# Recognition of a Verrucomicrobiota ferredoxin by a nanobody

The starting design was a 116-residue nanobody, modelled with its three binding loops against a ferredoxin from Verrucomicrobiota. All structures and outcomes described here were computed by structure prediction, and none was tested experimentally.

Target sequence: MGLIFGDSNTNINGLNINFMADIANRYPENVTGKFYVDNQCIDCDLCRETAPDNFTRNDDGGYSYVYKQPTTPDEEARCKEAMEGCPVEAIGNNGP

Starting nanobody: QVQLQESGGGLVQPGGSLRLSCAASGDISKFYYTGWYRQSPGKQRELVATIARNGRTHHVYSVKGRFTISRENAKNAWYLQMNSLKPEDTGVYYCHARLSFSRSSWGQGTQVTVSS

Predicted starting complex, target first:
């Protein structure tokens, strides 16, 4: 399988957008809400140290997930920083 | 301040191979991840491959099966083995390291040109 469909990620005015994580591949431990980690995670520790109030590790699986959605502007900012710093774009903000 | 220096770029024919090296001026064992990016003229710098400090790797789709990232902590270095090179691989290759949640370091770049 080598075909990637980008229709769900195209913005309204037709400009290319950075593709975020794939919500269909999010880890099951992510709590409901806009931030999540998908299965591209390579367990680099960065997001958990950037936003420790929101990201934690599944030690058995060796990956990160969101255990608490941000509830303050500071937490929101740190979650955005974690998303932007992920080397593999495994963190999305389009969750349910 | 950690300094990074790339080497191993050059001119190669399609189908050929090159091996890029990134040498760091300090201990890389605690970096969150290290990697390679590339930039063609008029385009944005884009990820090629990354390796986390636990050894797990990621390669972008366009290079999977052809490029392999590796890391030698004892030598403070990481590498990109590039096989089956294509003209679209032409660009400046930069090594990159994530030192902390707020700090990165970049090399100055090495040119790779794939042409007949």
């Amino acid at each position: 399988m080598g075909l990637i469909f980008g229709d769900s990620n195209t913005n309204i005015n037709g400009l290319n957008i950075n593709f975020m994580a794939d919500i269909a591949n999010r880890y099951p431990e992510n709590v409901t809400g806009k931030f999540y980690v998908d299965n591209q995670c390579i367990d680099c520790d960065l997001c958990r140290e950037t936003a420790p109030d929101n990201f934690t590790r599944n030690d058995d699986g060796g990956y990160s997930y969101v255990y608490k959605q941000p509830t303050t502007p500071d937490e929101e900012a740190r979650c955005k920083e974690a998303m932007e710093g992920c080397p593999v774009e495994a963190i999305g903000n389009n969750g349910p | 301040q950690v300094q990074l220096q790339e080497s191993g770029g050059g001119l190669v024919q399609p189908g050929g191979s090159l091996r890029l090296s990134c040498a760091a001026s300090g201990d890389i064992s605690k970096f969150y991840y290290t990697g390679w990016y590339r930039q063609s003229p008029g385009k944005q710098r884009e990820l090629v491959a990354t390796i986390a400090r636990n050894g797990r790797t990621h390669h972008v789709y366009s290079v999977k099966g052809r490029f392999t990232i590796s890391r030698e902590n004892a030598k403070n270095a990481w590498y990109l083995q590039m096989n089956s090179l294509k003209p679209e691989d032409t660009g400046v290759y930069y090594c990159h390291a994530r030192l902390s949640f707020s700090r990165s370091s970049w090399g100055q770049g090495t040119q790779v040109t794939v042409s007949s």

Residues are numbered sequentially along each chain, without an antibody numbering scheme. In CDR1, the binder's Y32 lay against target D45, L46 and E49 and hydrogen-bonded to E49. Its neighbor Y33 rested on target C44 and P87 and bonded to the backbone of G85.

In CDR2, binder T50, A52 and H58 covered target P87, I42/C44 and V88, respectively. Binder R53 formed a salt bridge with target D45, while binder N54 and R56 hydrogen-bonded mainly to the target's loop backbone. In CDR3, R98 lay on the target's helical L46, and F101 on the target's T50.

Each mutant was made from, and compared with, the best design up to that point, called the working design. Mutations always refer to the binder.

## 1. Y32H and F101V

Against the target, the Y32H/F101V form was predicted to perform better than the starting design. Histidine kept the tyrosine's packing and its hydrogen bond to target E49, and added a bond to the backbone of C44. Valine still met target T50 and also touched E49, although binder N54 lost its bond to the D43 backbone. A compact polar ring may have suited this acidic edge, but the credit could not be divided between the mutations. Both entered the working design.

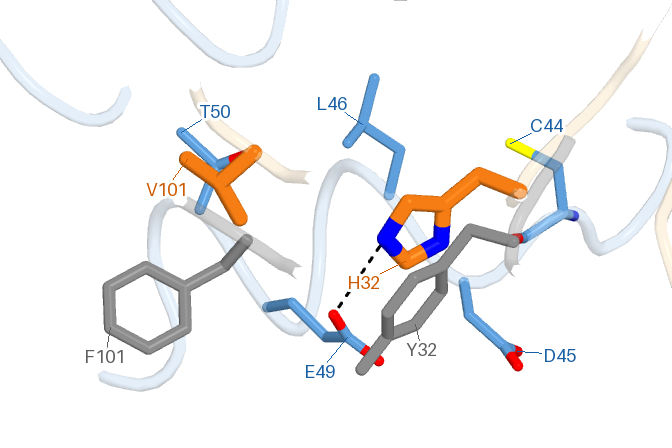
Y32H and F101V beside target C44, D45, L46, E49 and T50, with old side chains gray, new ones orange and target residues blue. Here and below, any dashes link polar atoms that lie close in one sampled model; the description keeps to bonds found in a majority of the models.

## 2. N54D and S100G

In the model, N54D with S100G seemed to hurt binding badly. No reliable pose emerged, and the pair was discarded. N54 had hydrogen-bonded to target D43, so aspartate would have brought like charges together. S100 had only grazed target L46, but glycine could have loosened CDR3.

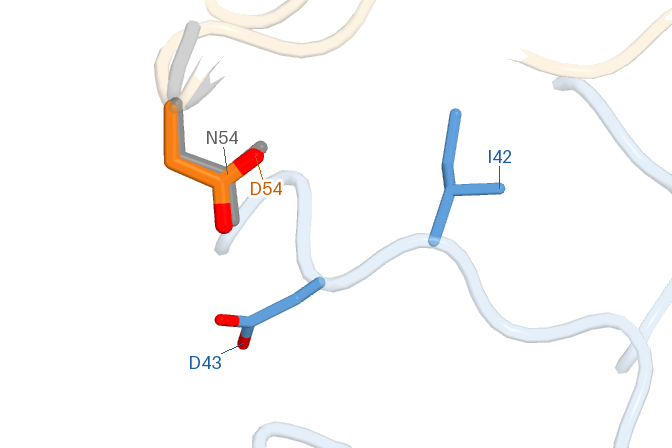
N54D near target I42 and D43, with the mutant laid onto the earlier pose.

## 3. H32G and V101H

Predicted binding with H32G and V101H worsened sharply. The complex could not be placed with confidence. Glycine removed the ring that had engaged target C44, D45, L46 and E49, while histidine put a larger, polar group where valine had met E49 and T50. Either change might have been responsible.

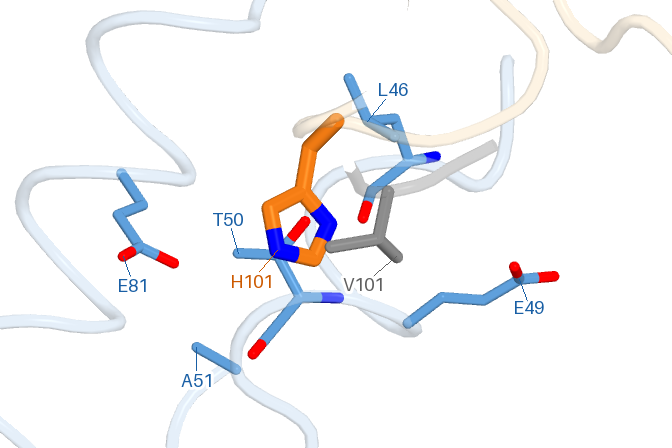
V101H near target L46, E49, T50 and E81, with the mutant laid onto the earlier pose.

## 4. Y33V and R98K

The Y33V/R98K mutant was expected to bind far more weakly than the working design. Valine still touched target C44 and P87 but could not hydrogen-bond to G85. Lysine preserved the positive charge and the contact with target L46. Nearby, binder H32 left D45, and binder V101 exchanged E49 for G85. Shortening residue 33 may have unsettled the surrounding fit.

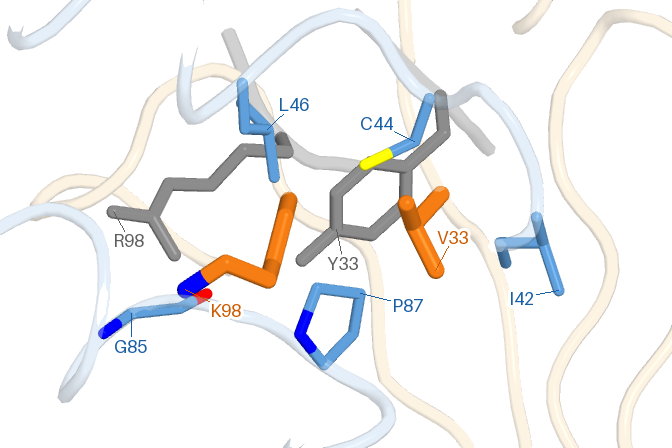
Y33V and R98K with target I42, C44, L46, G85 and P87.

## 5. A52M and R98P

The A52M/R98P form performed much worse than the working design in the prediction. It found no dependable pose. Alanine had sat against target I42 and C44, perhaps with little room for methionine. Proline removed the long side chain that had covered target L46 and would also have constrained the CDR3 backbone.

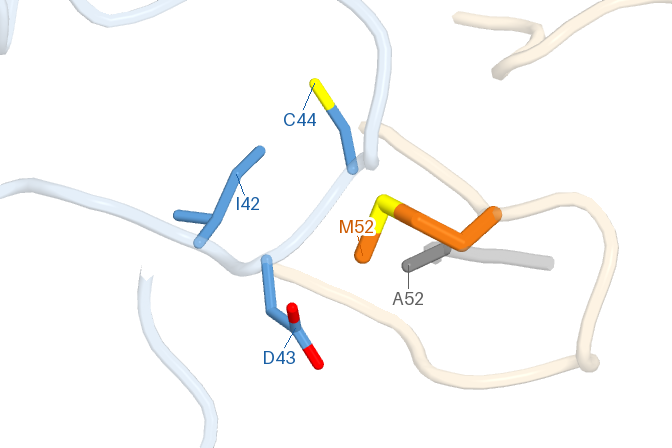
A52M beside target I42, D43 and C44.

## 6. Y33W and V101P

Y33W with V101P appeared very damaging to modelled binding. Yet tryptophan kept the packing on target C44 and P87 and the bond to G85, and proline added L46 to the valine's contacts. Binder H32 and N54 even gained hydrogen bonds. The contacts did not explain the loss, although strain from a bulkier ring or a stiffer loop was possible.

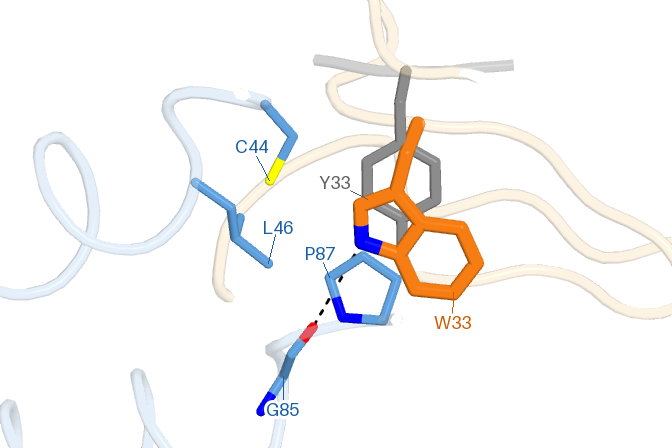
Y33W with target C44, L46, G85 and P87.

## 7. H32Y and S100I

Computed binding with H32Y and S100I held about level, and the working design was retained. The restored tyrosine gave up the bond to the target's C44 backbone but kept the other contacts at that position. Isoleucine made no lasting contact, while binder N54 regained the D43 backbone and V101 reached target L46. Either ring therefore seemed acceptable at position 32.

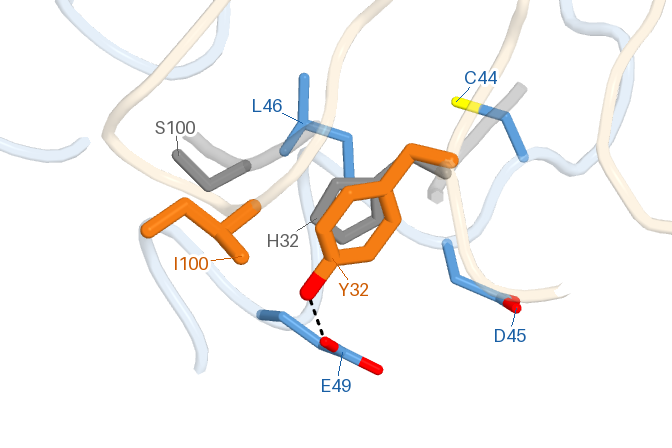
H32Y and S100I with target C44, D45, L46 and E49.

## 8. H32V and R56T

The H32V/R56T mutant was predicted to bind much more weakly than the working design. Valine touched target C44 and L46 but lost D45, E49 and the histidine's hydrogen bonds. Threonine stayed on target I42 without the arginine's bonds to the C41 and G62 backbone. A renewed bond from binder N54 to the D43 backbone apparently could not offset these polar losses.

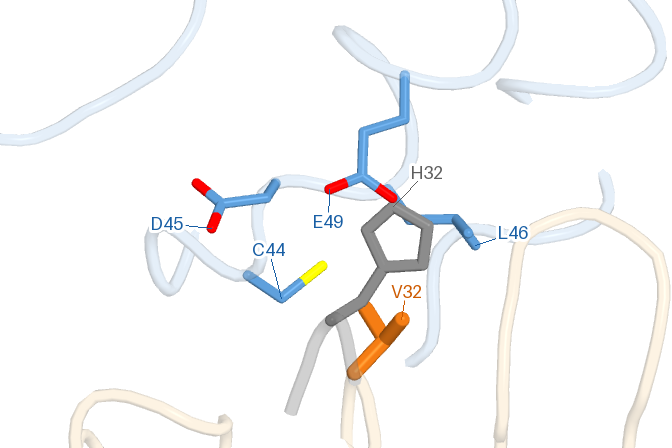
H32V with target C44, D45, L46 and E49.

## 9. N54S and T57F

The N54S/T57F form was modelled as performing on a par with the working design, and was not adopted. Serine lay against target D43 and bonded to the backbone of I42 and D43, replacing the asparagine's bond to the D43 side chain. Phenylalanine, like threonine, merely brushed I42. A small, neutral hydrogen-bond donor appeared sufficient at position 54.

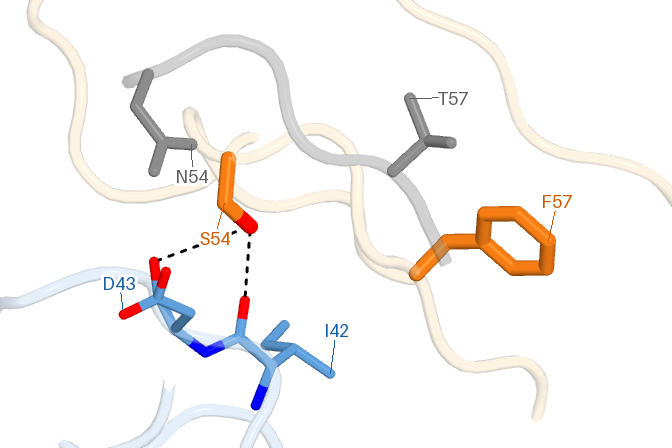
N54S and T57F beside target I42 and D43.

## 10. Y33T and A52V

Together, Y33T and A52V seemed to hurt predicted binding severely. Threonine kept only target P87, losing C44 and the bond to G85, while valine retained the alanine's partners. Binder H58 gained I42, but H32 and R56 lost their bonds to the C44 and C41 backbone, and H32 left D45. The pair may have disturbed the seating of the target loop.

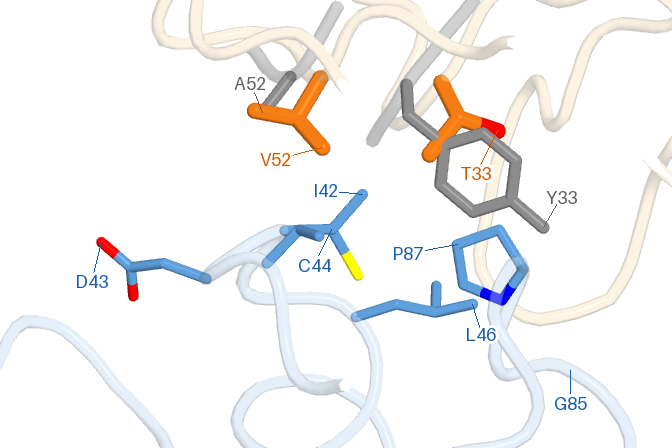
Y33T and A52V with target I42, D43, C44, L46, G85 and P87.

## 11. S100F and V101Q

Modelled binding with S100F and V101Q deteriorated greatly. No convincing pose remained to inspect. Phenylalanine added bulk where serine had scarcely reached target L46, and glutamine replaced a compact contact on E49 and T50 with a flexible, polar one. Either could have disrupted the fit of CDR3 against the helix.

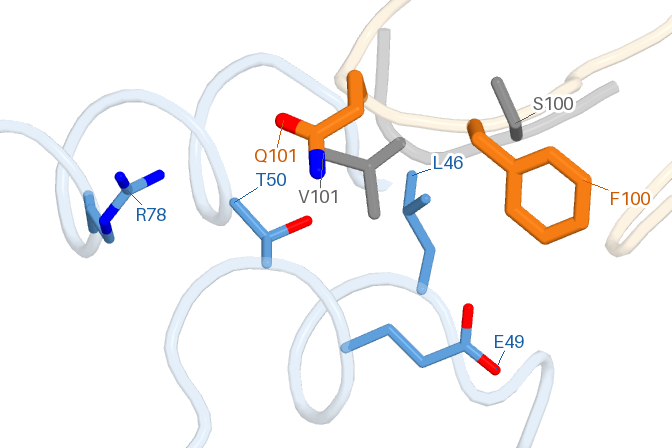
S100F and V101Q near target L46, E49, T50 and R78, with the mutant laid onto the earlier pose.

## 12. A52L and R98M

Far weaker binding was expected of the A52L/R98M mutant than of the working design. Leucine still met target I42 and C44, and methionine touched P87 as well as L46, but the nanobody moved. Binder Y33 and T50 gained I42, and binder Y37 bonded to the P87 backbone. Meanwhile Y33 lost both C44 and its bond to G85, and H32 lost its bond to C44. Extra bulk at position 52 may have displaced CDR1.

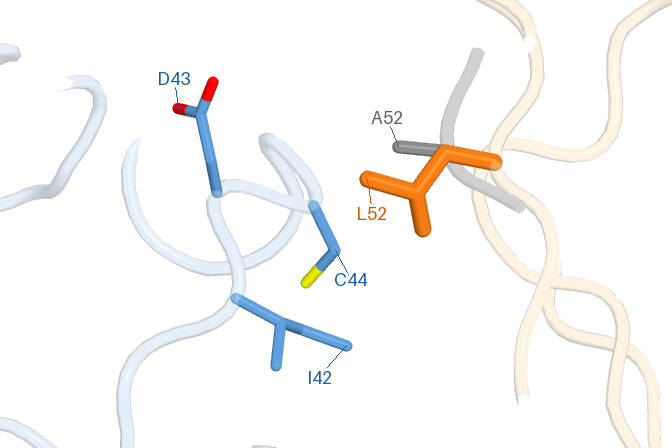
A52L beside target I42, D43 and C44.

## 13. Y33F and V101N

The Y33F/V101N form fared much worse than the working design in the model. Phenylalanine packed on target C44, P87 and now L46, but lacked the hydroxyl that had bonded to G85. Asparagine kept no persistent contact where valine had met E49 and T50. Either the missing bond or the missing packing could have mattered.

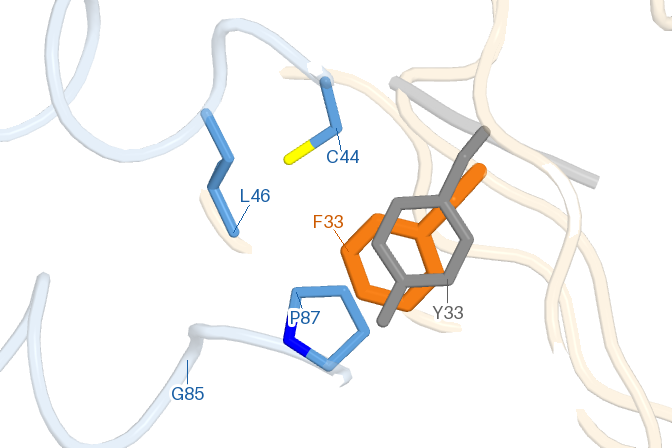
Y33F with target C44, L46, G85 and P87.

## 14. Y33F and R53E

Y33F combined with R53E appeared to harm computed binding greatly. The bond to target G85 was again absent. R53 had formed salt bridges with target D45 and E49 in the working design, whereas glutamate made no sustained contact, plausibly through charge repulsion. The pose changed, with binder H32 losing C44 and D45, and R56 losing C41.

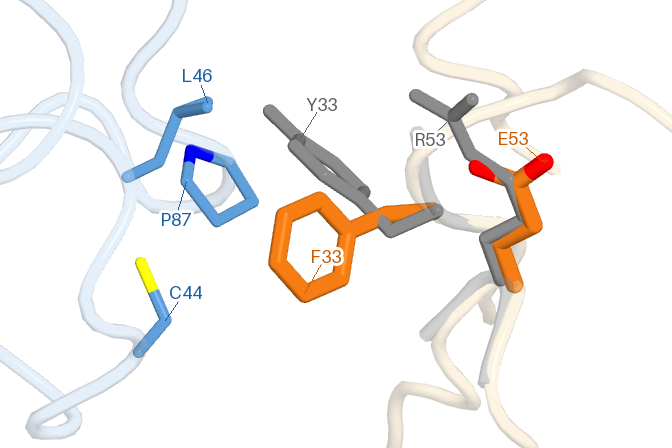
Y33F and R53E near target C44, L46 and P87, with the earlier binder laid onto the new pose.

## 15. T34L and R56N

Predicted binding with T34L and R56N improved. Asparagine stayed against target I42 and bonded to its backbone, in place of the arginine's bonds to C41 and G62. The pose shifted, and binder V101 exchanged target E49 for E81. Residue 34 had no stable target contact before or after, so any effect of leucine was probably indirect. A short amide may have fitted the loop well, though neither mutation was tried alone. Both joined the working design.

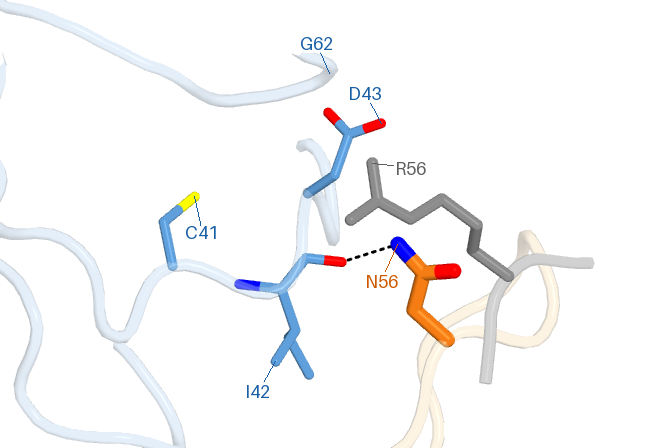
R56N with target C41, I42, D43 and G62.

## 16. R98V and L99N

The R98V/L99N mutant was expected to bind far less well than the new working design. Valine only skimmed target L46, on which arginine had packed, and the nanobody shifted. Residue 99 remained marginal, with asparagine grazing L46 and E49. Reduced cover of L46 or an altered CDR3 shape might have accounted for the decline.

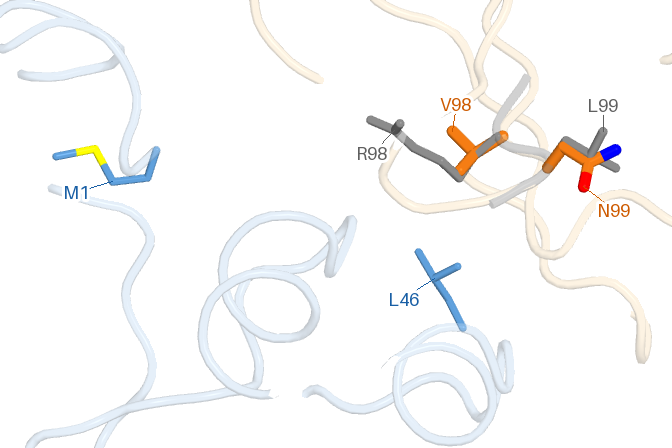
R98V and L99N with target M1 and L46.

## 17. R53Y and S100Y

In the prediction, the R53Y/S100Y form fell far below the working design. Y53 packed on target C44 and D45 but could not form the arginine's salt bridge. Y100 made only glancing contact with L46, and the pose moved. Aromatic packing seemed a poor substitute for charge pairing at D45, although bulk at position 100 may have contributed.

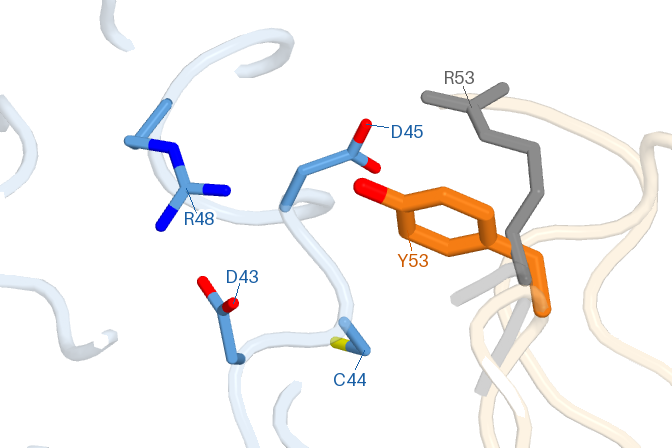
R53Y with target D43, C44, D45 and R48.

## 18. Y33S and R98N

Y33S with R98N seemed to weaken modelled binding considerably. Serine touched only target P87, having lost C44 and the G85 bond. Asparagine still met L46, but in a shifted pose. Although serine also carried a hydroxyl, it presumably lacked the reach that the tyrosine ring had provided.

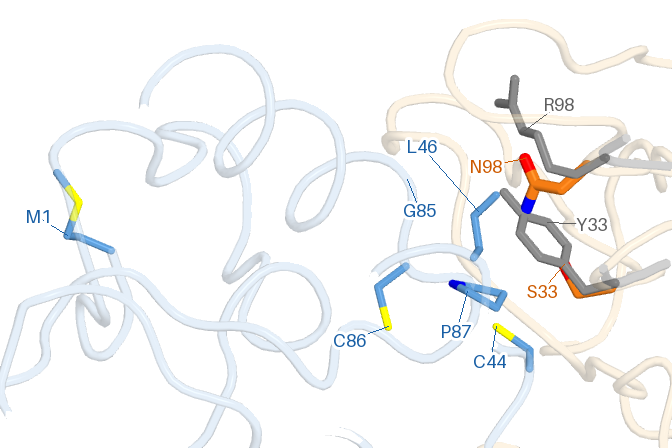
Y33S and R98N with target M1, C44, L46, G85, C86 and P87.

## 19. Y33F and V101T

Computed binding with Y33F and V101T worsened markedly. Phenylalanine kept target C44 and P87 without bonding to G85. Threonine kept T50 and E81, added L46 and hydrogen-bonded to E81, while the pose shifted. Since threonine resembled valine in shape and lost no contacts, the missing tyrosine hydroxyl was a plausible, though unproven, cause.

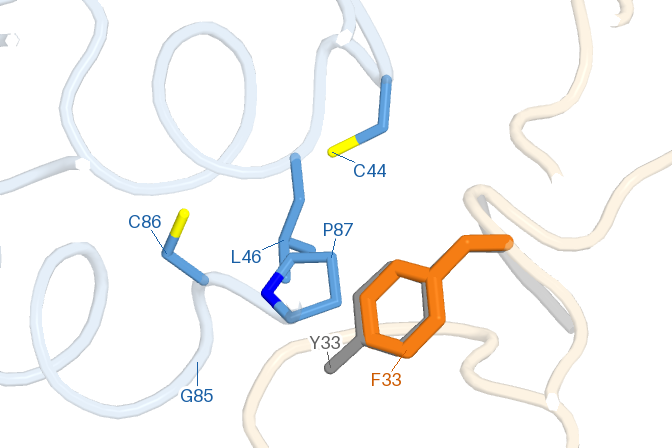
Y33F with target C44, L46, G85, C86 and P87.

## The resulting design

The best design overall was mutant 15, carrying Y32H, T34L, R56N and F101V. Its interface was modelled with confidence, and it was predicted to bind far better than the starting nanobody.

Final nanobody: QVQLQESGGGLVQPGGSLRLSCAASGDISKFHYLGWYRQSPGKQRELVATIARNGNTHHVYSVKGRFTISRENAKNAWYLQMNSLKPEDTGVYYCHARLSVSRSSWGQGTQVTVSS

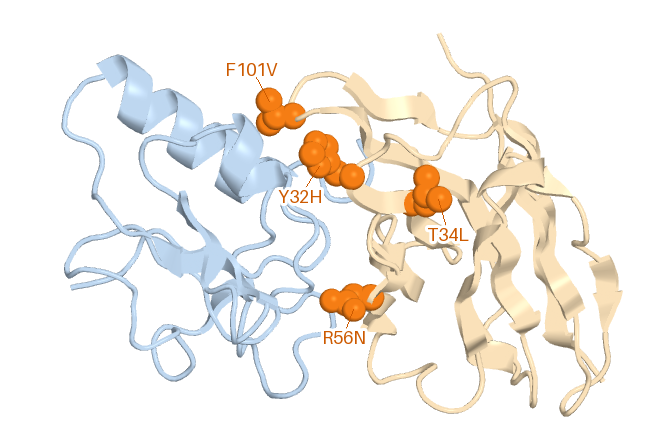
The whole final complex, with the target pale blue, the binder pale orange and side chains that differ from the start as orange spheres.

## What the predictions favored

Because mutations came in pairs, these preferences were inferences. At the target's acidic D45 and E49, the predictions favored a hydrogen-bonding ring, histidine or tyrosine, at binder position 32, and arginine at 53. Across target C44, P87 and G85, they favored tyrosine at 33. Every mutant that replaced it fared much worse, even when tryptophan preserved its contacts.

Along the target's I42–C44 loop, the preference was for a small alanine at binder position 52 and short, neutral hydrogen-bond donors nearby: asparagine or serine at 54, and asparagine at 56, which arrived together with leucine at 34. Binder H58, never varied, covered target V88. On the helices, the predictions favored arginine at 98 over target L46, where even the lysine mutant fell short, and a compact, nonpolar valine at 101 against target T50 and E81.

The changes to avoid, on this computed evidence, were acidic residues facing the target's carboxylates, loss of the ring at 32, replacement of Y33 or R98, added bulk at 52, and polar residues or proline at 101.